The target is a Trm112 family protein from Nitrospirota.

Target sequence: MRFGEGLRRAQGGVMAETKDFSGKVNIDQELLAILCCPETKQDVVLANDALIARLNDRIAKRELKNKAGQPVSEKLDGGLIRADKKILYPIREDIPVMLIEEGIPIEGLA

Starting binder sequence: QNKKIIDFDSDEDLEELFDIGLEILEEMEEDDDDGKNLFRLMRAVMEKMEKTRSPKARKLLIKMFITYIMNDKDIREKLEEKLKKKKKQ

A model of the two together, with the target as the first chain:
Amino acid sequence: MRFGEGLRRAQGGVMAETKDFSGKVNIDQELLAILCCPETKQDVVLANDALIARLNDRIAKRELKNKAGQPVSEKLDGGLIRADKKILYPIREDIPVMLIEEGIPIEGLA
Amino acid sequence: QNKKIIDFDSDEDLEELFDIGLEILEEMEEDDDDGKNLFRLMRAVMEKMEKTRSPKARKLLIKMFITYIMNDKDIREKLEEKLKKKKKQ
């Protein structure tokens, strides 16, 4: 993640190519297809960017807690929403954090 | 109390954790839905690890795998026991 080291080969393409790869998390689709909620076994799907932005705003205000009642202090890069839309599992640095206690209740927020 | 036994910042620990996690799941019975889901995850992670060359991506995949299986209390306890034994040599 740093650097746009970009390669200096083609001038203009250096940083643009790196940045263009995603506006959202890059998670392997094969892995996403087999992941499920570790508590209920329900399927999960990627959260949209608007929800993640709202959650990150609450995180910045220290107004979001996980299921363990702990403040969520780290920004989310994305999330996996459980099929019933009640819980989101964070994604940080392209890793889904699939611990039951770190799930974030999202009823009323989505 | 000294809980935090699992140290995700150590490269040596991550590789050991992966091997230990696989060992634990291979010892389990697939006699219920929870076991079947964990075995499916294990197989997918193993396949992805074979295709993943980046050290950073491999570490991320291991971290995801271990955090997922730690939701099972028995697996968590076994992971911690086996890791302690290896560190004590």

All structures and binding changes here are computed predictions for each variant, and none has been measured.

## Round 1: positions 41 and 70

What is the predicted effect on binding of mutating the binder's Leu41 to Tyr and Met70 to Phe? Decline, and a large one.

Leu41, in helix 2, grazes the target's Leu31, Ile34 and Leu35, while Met70, in helix 3, grazes target Leu99. The variant cannot be placed reliably on the target. Aromatic rings may be too bulky here, though either mutation could be responsible. The starting design remains the incumbent.

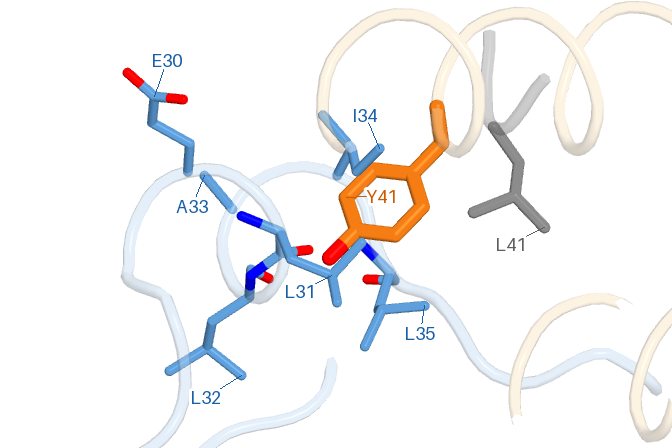
Leu41 to Tyr, overlaid on the earlier pose near target Leu31, Ile34 and Leu35, with the old side chain gray, the new one orange and target residues blue. Only one of the repeated predictions is pictured each time, with dashes for its possible hydrogen bonds; the text counts only contacts that most of the models share.

## Round 2: positions 44 and 71

Is a binder with Ala44 to Pro and Asn71 to His worth pursuing? No, it is predicted to bind far worse.

Ala44 only brushes target Ile34, but Asn71 rests against the target's Pro38, Leu99 and Ile100 and hydrogen bonds to the backbone of its Met98 and Ile100. No dependable complex emerges. Proline could disrupt helix 2, and histidine may not reproduce those hydrogen bonds. Both are dropped.

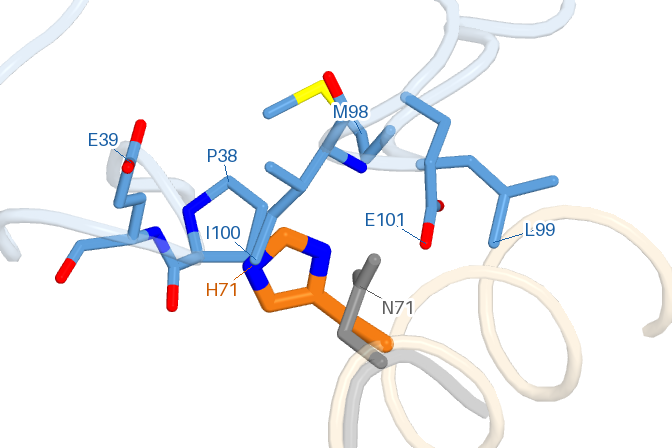
Asn71 to His, overlaid on the earlier pose near target Pro38, Met98, Leu99 and Ile100.

## Round 3: positions 40 and 63

Before we order a binder with Arg40 to Lys and Lys63 to Glu, do these mutations hurt? Yes, predicted binding suffers.

Arg40 lightly touches target Ile34, and Lys63 lies against target Ile95. The variant's placement is uncertain. The first mutation keeps its charge while the second reverses it, which may be unwelcome on a target with many acidic residues, but neither is tested alone. The incumbent stays.

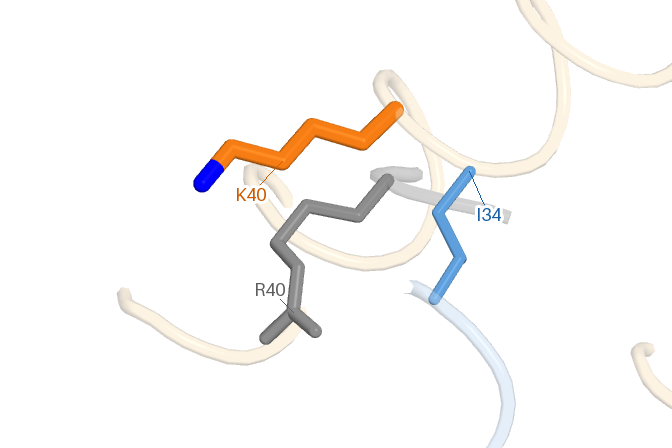
Arg40 to Lys beside target Ile34.

## Round 4: positions 37 and 48

Could Asn37 to His and Lys48 to Asp boost the binder's affinity? No, they are predicted to reduce it.

Asn37 sits at the fringe of the target's Cys36 and Lys41, while Lys48 forms a salt bridge with target Asp28. Aspartate would turn that attraction into repulsion, a plausible cause, although the variant has no trustworthy pose in which to check it and histidine may contribute. Neither is kept.

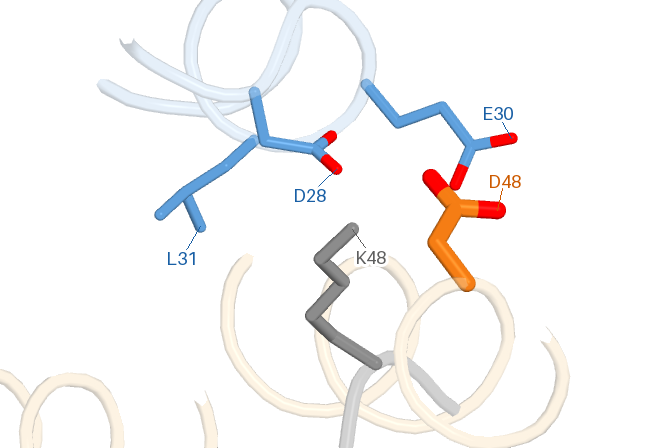
Lys48 to Asp, overlaid on the earlier pose near target Asp28, Glu30 and Leu31.

## Round 5: positions 63 and 64

Is a colleague right that a binder with Lys63 to Leu and Met64 to Gln binds more poorly than the incumbent? Yes, far more poorly, according to the prediction.

Lys63 gives up its place against target Ile95 only in the sense that no credible complex is found. Met64 had nestled against the target's Leu31 and Pro96, and a polar amide probably suits that hydrophobic patch poorly, though the leucine's share is unknown. The pair is discarded.

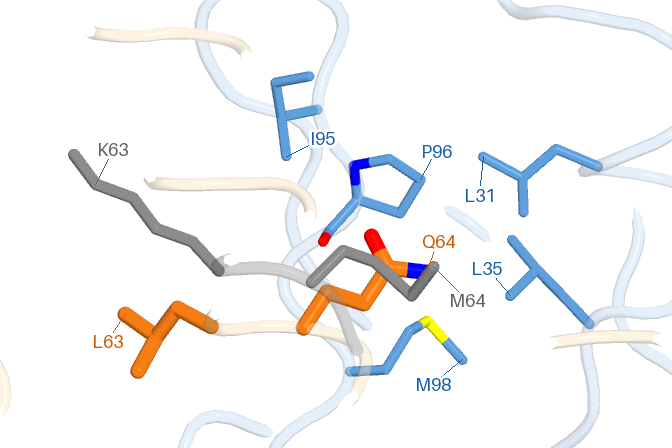
Met64 to Gln and Lys63 to Leu near target Leu31, Leu35, Ile95, Pro96 and Met98.

## Round 6: positions 40 and 71

What verdict describes predicted binding after the binder's Arg40 goes to Glu and Asn71 to Arg? Decline, by a wide margin.

Again the binder finds no settled position. Arg40 had only a faint contact with target Ile34, so the more obvious risk is Asn71's hydrogen bonding to the target backbone, which a long arginine may not match. The charge reversal at 40 could also matter. The starting design stands.

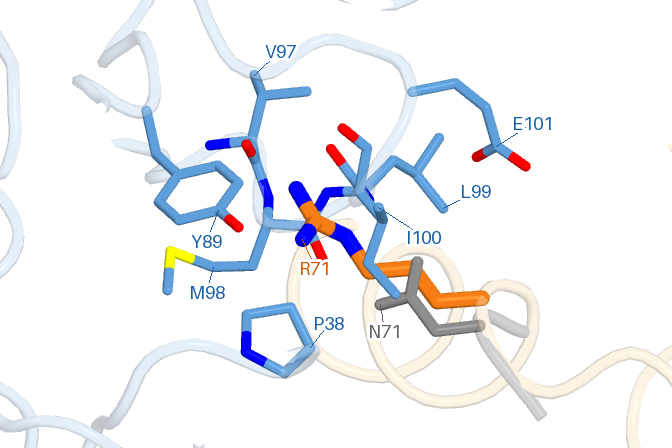
Asn71 to Arg, overlaid on the earlier pose near target Pro38, Met98, Leu99 and Ile100.

## Round 7: position 68

Is the binder's Tyr68 to Gln worth pursuing? Yes, it is predicted to bind far better.

Tyr68, in helix 3, presses against the target's Leu35, Cys36, Pro38 and Met98 and hydrogen bonds to the Cys36 backbone. Glutamine keeps that bond and the Leu35 contact with less bulk. Elsewhere, binder Phe8 gains target Leu99, binder Leu60 gains target Arg92, and binder Met64 gains target Leu35, while binder Asn71 leaves target Pro38. Removing the ring seems to let the binder settle more favorably. This variant becomes the incumbent.

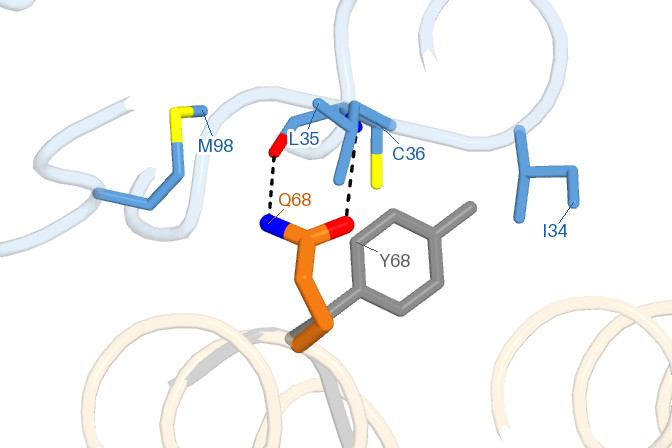
Tyr68 to Gln near target Leu35, Cys36 and Met98, with the old binder overlaid on the new pose.

## Round 8: positions 40 and 48

Would it hurt to order a binder with Arg40 to Ala and Lys48 to Arg? Yes, binding is expected to suffer greatly.

In the incumbent, Arg40 leans on target Ile34 and Lys48 on target Ile95. Alanine hardly reaches Ile34, and Arg48 only skims the target's Glu93, Asp94 and Ile95. The binder shifts, and its Ser54 loses a hydrogen bond to target Glu93. Weaker support along helix 2 may explain the loss. Neither mutation is retained.

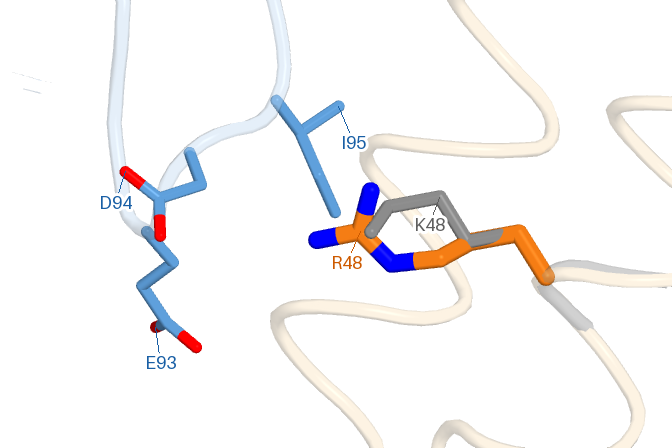
Lys48 to Arg near target Glu93, Asp94 and Ile95, with the old binder overlaid on the new pose.

## Round 9: position 71

Could the binder's Asn71 to Tyr raise affinity? No, predicted binding stays about level.

Asn71 now touches target Lys41 and hydrogen bonds to it through backbone. Tyrosine loses that bond but spreads across the target's Pro38, Glu39, Thr40 and Lys41. The broader contact may simply offset the lost bond. Asparagine stays.

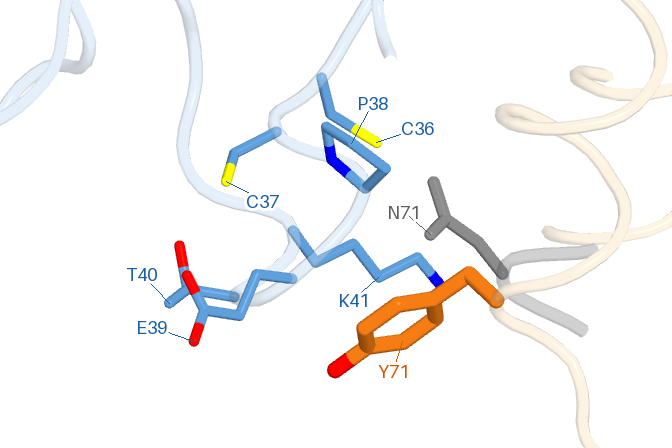
Asn71 to Tyr beside target Pro38, Glu39, Thr40 and Lys41.

## Round 10: positions 1 and 56

Is it true that Gln1 to Asn with Lys56 to Arg weakens the binder relative to the incumbent? No, it is predicted to bind more strongly.

Neither residue at position 1 makes a lasting target contact. Arg56, in helix 3, preserves the lysine's salt bridge with target Glu74, but loses its contact with target Glu93 and approaches the like charge of target Arg92. Binder Met64 also loses target Met98. These contacts do not explain the gain. Both mutations carry forward.

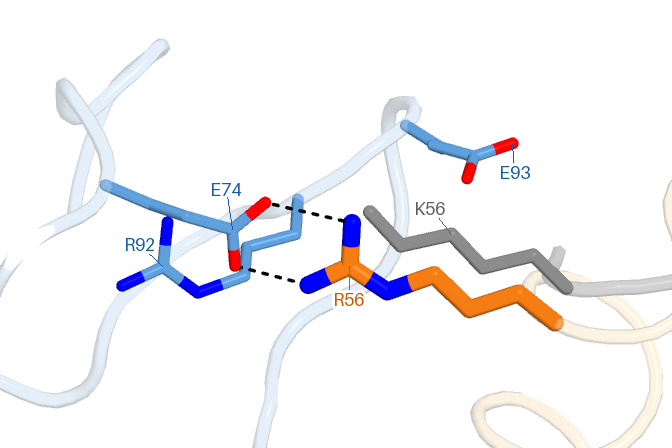
Lys56 to Arg near target Glu74, Arg92 and Glu93.

## Round 11: positions 41 and 60

What do the binder's Leu41 to Met and Leu60 to Trp do to predicted binding? Decline, a steep one.

Met41 meets target Ile34 more fully than leucine did, but Trp60 trades the target's Arg92 and Ile95 for its Val97. The binder moves, and its Phe8, Arg40 and Met64 lose the target's Leu99, Ile34 and Pro96, respectively. The large indole may force this shift, though it is not tested alone. The incumbent holds.

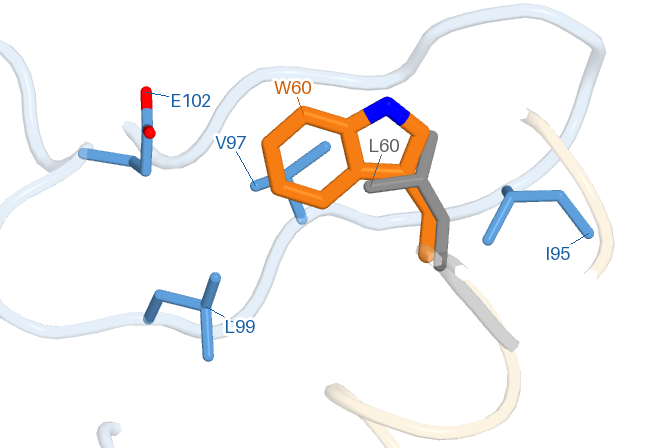
Leu60 to Trp near target Ile95, Val97 and Leu99, with the old binder overlaid on the new pose.

## Round 12: positions 44 and 67

Do Ala44 to Ile and Thr67 to Ser make a binder worth pursuing? Yes, its predicted binding is better.

Ala44 scarcely reaches target Leu31, whereas isoleucine sits against both the target's Glu30 and Leu31, plausibly filling spare room. Ser67 keeps threonine's hydrogen bond to the target's Met98 backbone, with less packing there. Binder Lys63 gains target Leu99, while binder Lys48 and Ala57 lose the target's Ile95 and Glu93, respectively. The mutations share the credit and both are adopted.

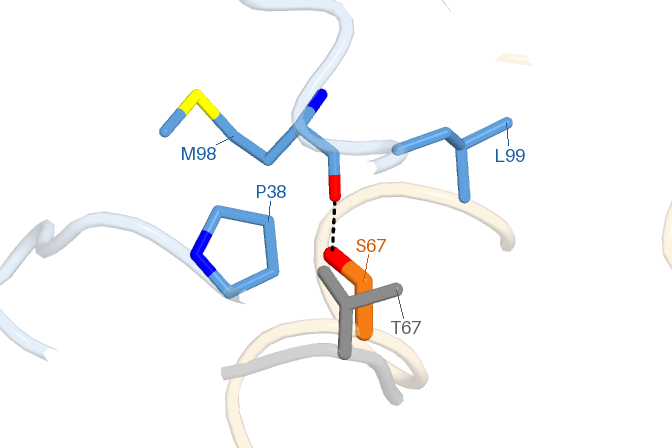
Thr67 to Ser beside target Pro38, Met98 and Leu99.

## Round 13: positions 3 and 63

Before Lys3 to Gln and Lys63 to Gln go on the order sheet, do they harm the binder? No, they are predicted to help binding.

Lys3, in the N-terminal loop, has no persistent target contact. Gln3 hydrogen bonds to the backbone of the target's Met98 and Ile100 and lies against its Leu99 and Ile100. Binder Asn1 also reaches target Ile100. Gln63 keeps the lysine's contact with target Leu99, and binder Met64 loses target Ile95. An amide anchoring the loop is the likeliest explanation, though the mutations are not separated. This is the new incumbent.

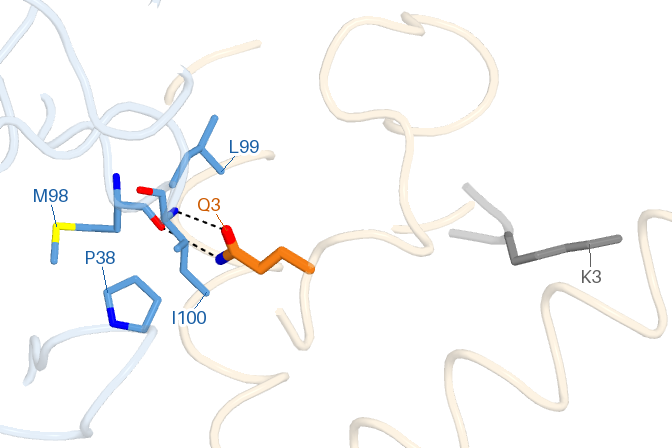
Lys3 to Gln near target Met98, Leu99 and Ile100, with the old binder overlaid on the new pose.

## Round 14: position 68

Could changing the binder's Gln68 to Tyr strengthen binding now? No, it is expected to weaken it.

The restored tyrosine touches the target's Ile34 and Leu35 but lacks glutamine's hydrogen bond to the target's Cys36 backbone, and binder Asn71 loses contact with target Lys41. The original tyrosine made that bond and still fared worse, so ring bulk is the more consistent explanation. Glutamine stays.

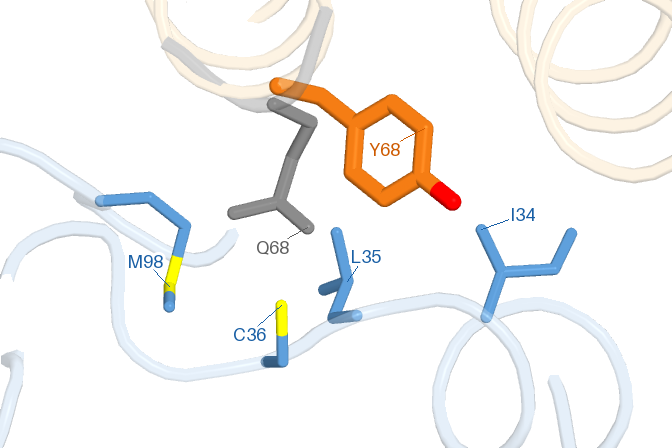
Gln68 to Tyr near target Ile34, Leu35 and Cys36.

## Round 15: positions 61 and 71

A colleague expects a binder with Leu61 to Gly and Asn71 to Gln to bind more poorly than the incumbent; is that so? Yes, the prediction agrees.

Glycine nearly abandons Leu61's contact with target Ile95 and may loosen helix 3. Gln71 touches the target's Pro38 and Lys41 but loses the backbone hydrogen bond. Binder Asn1 loses target Ile100, and binder Gln3 loses target Leu99 and its bond to target Met98. A new salt bridge from binder Arg40 to target Glu30 and renewed contact between binder Met64 and target Ile95 apparently cannot compensate. Both mutations are dropped.

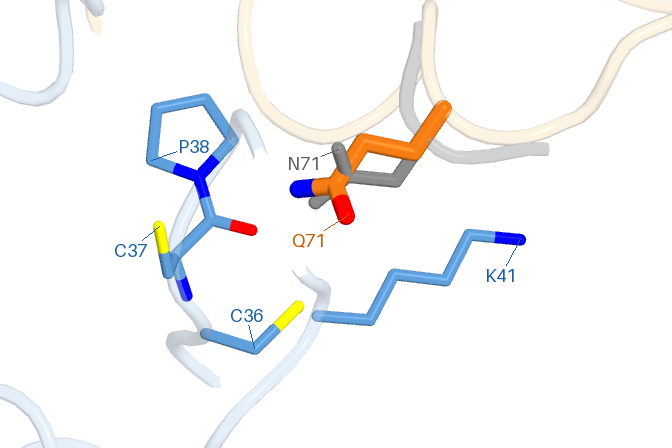
Asn71 to Gln near target Pro38 and Lys41.

## Round 16: positions 23 and 43

What change in predicted binding follows the binder's Glu23 to Thr and Arg43 to Tyr? None, essentially.

Position 23, in helix 1, makes no regular target contact with either residue. Tyr43 gives up arginine's salt bridge with target Glu30 and makes no stable replacement, suggesting that this bridge contributes little. The incumbent is unchanged.

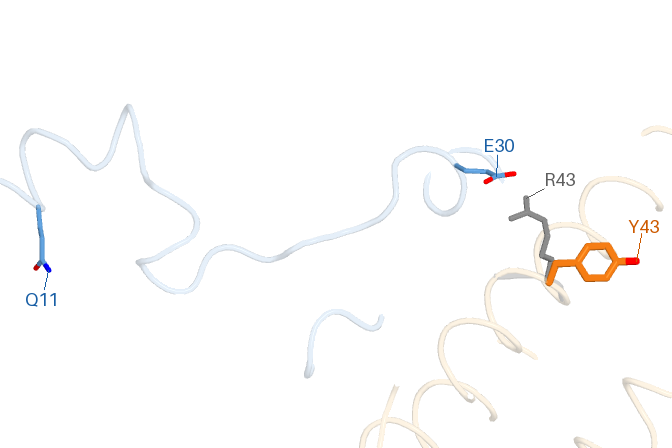
Arg43 to Tyr near target Gln11 and Glu30.

## What the predictions favor

The best design comes from round 13 and is predicted to bind far better than the start, with a confidently modelled interface. It carries Gln1 to Asn, Lys3 to Gln, Ala44 to Ile, Lys56 to Arg, Lys63 to Gln, Thr67 to Ser and Tyr68 to Gln.

Final binder sequence: NNQKIIDFDSDEDLEELFDIGLEILEEMEEDDDDGKNLFRLMRIVMEKMEKTRSPRARKLLIQMFISQIMNDKDIREKLEEKLKKKKKQ

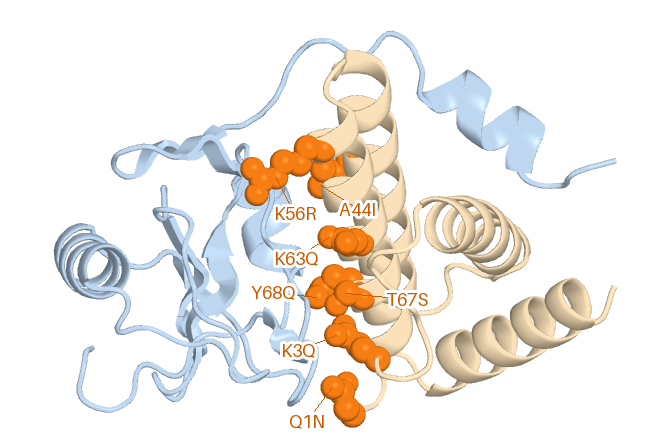
The final complex, with the target pale blue, the binder pale orange and side chains that differ from the start as orange spheres.

The predictions favor aliphatic side chains against the target's hydrophobic surface: binder Ile44 at target Leu31, binder Leu60 and Leu61 at target Ile95, and binder Met64 at the target's Leu31, Leu35 and Pro96. Binder Phe8 and Gln63 cover target Leu99.

Exposed target backbone suits uncharged polar side chains. The clearest case is binder Gln68 at target Cys36, the only gain traced to a single mutation. Binder Ser67 and Gln3 serve target Met98, with Gln3 also bonding to target Ile100. Around the edges, the binder's positively charged Lys4, Lys48 and Arg56 pair with the target's Glu101, Asp28 and Glu74, respectively. Binder Arg43 appears dispensable, and position 71 accepts tyrosine as well as asparagine.

The predictions argue against tyrosine at binder position 68. With less certainty, because the mutations came in pairs, they also discourage large rings at 41, 60 and 70, proline or glycine within the contacting helices, a polar residue at 64, and acidic residues at 40, 48 and 63.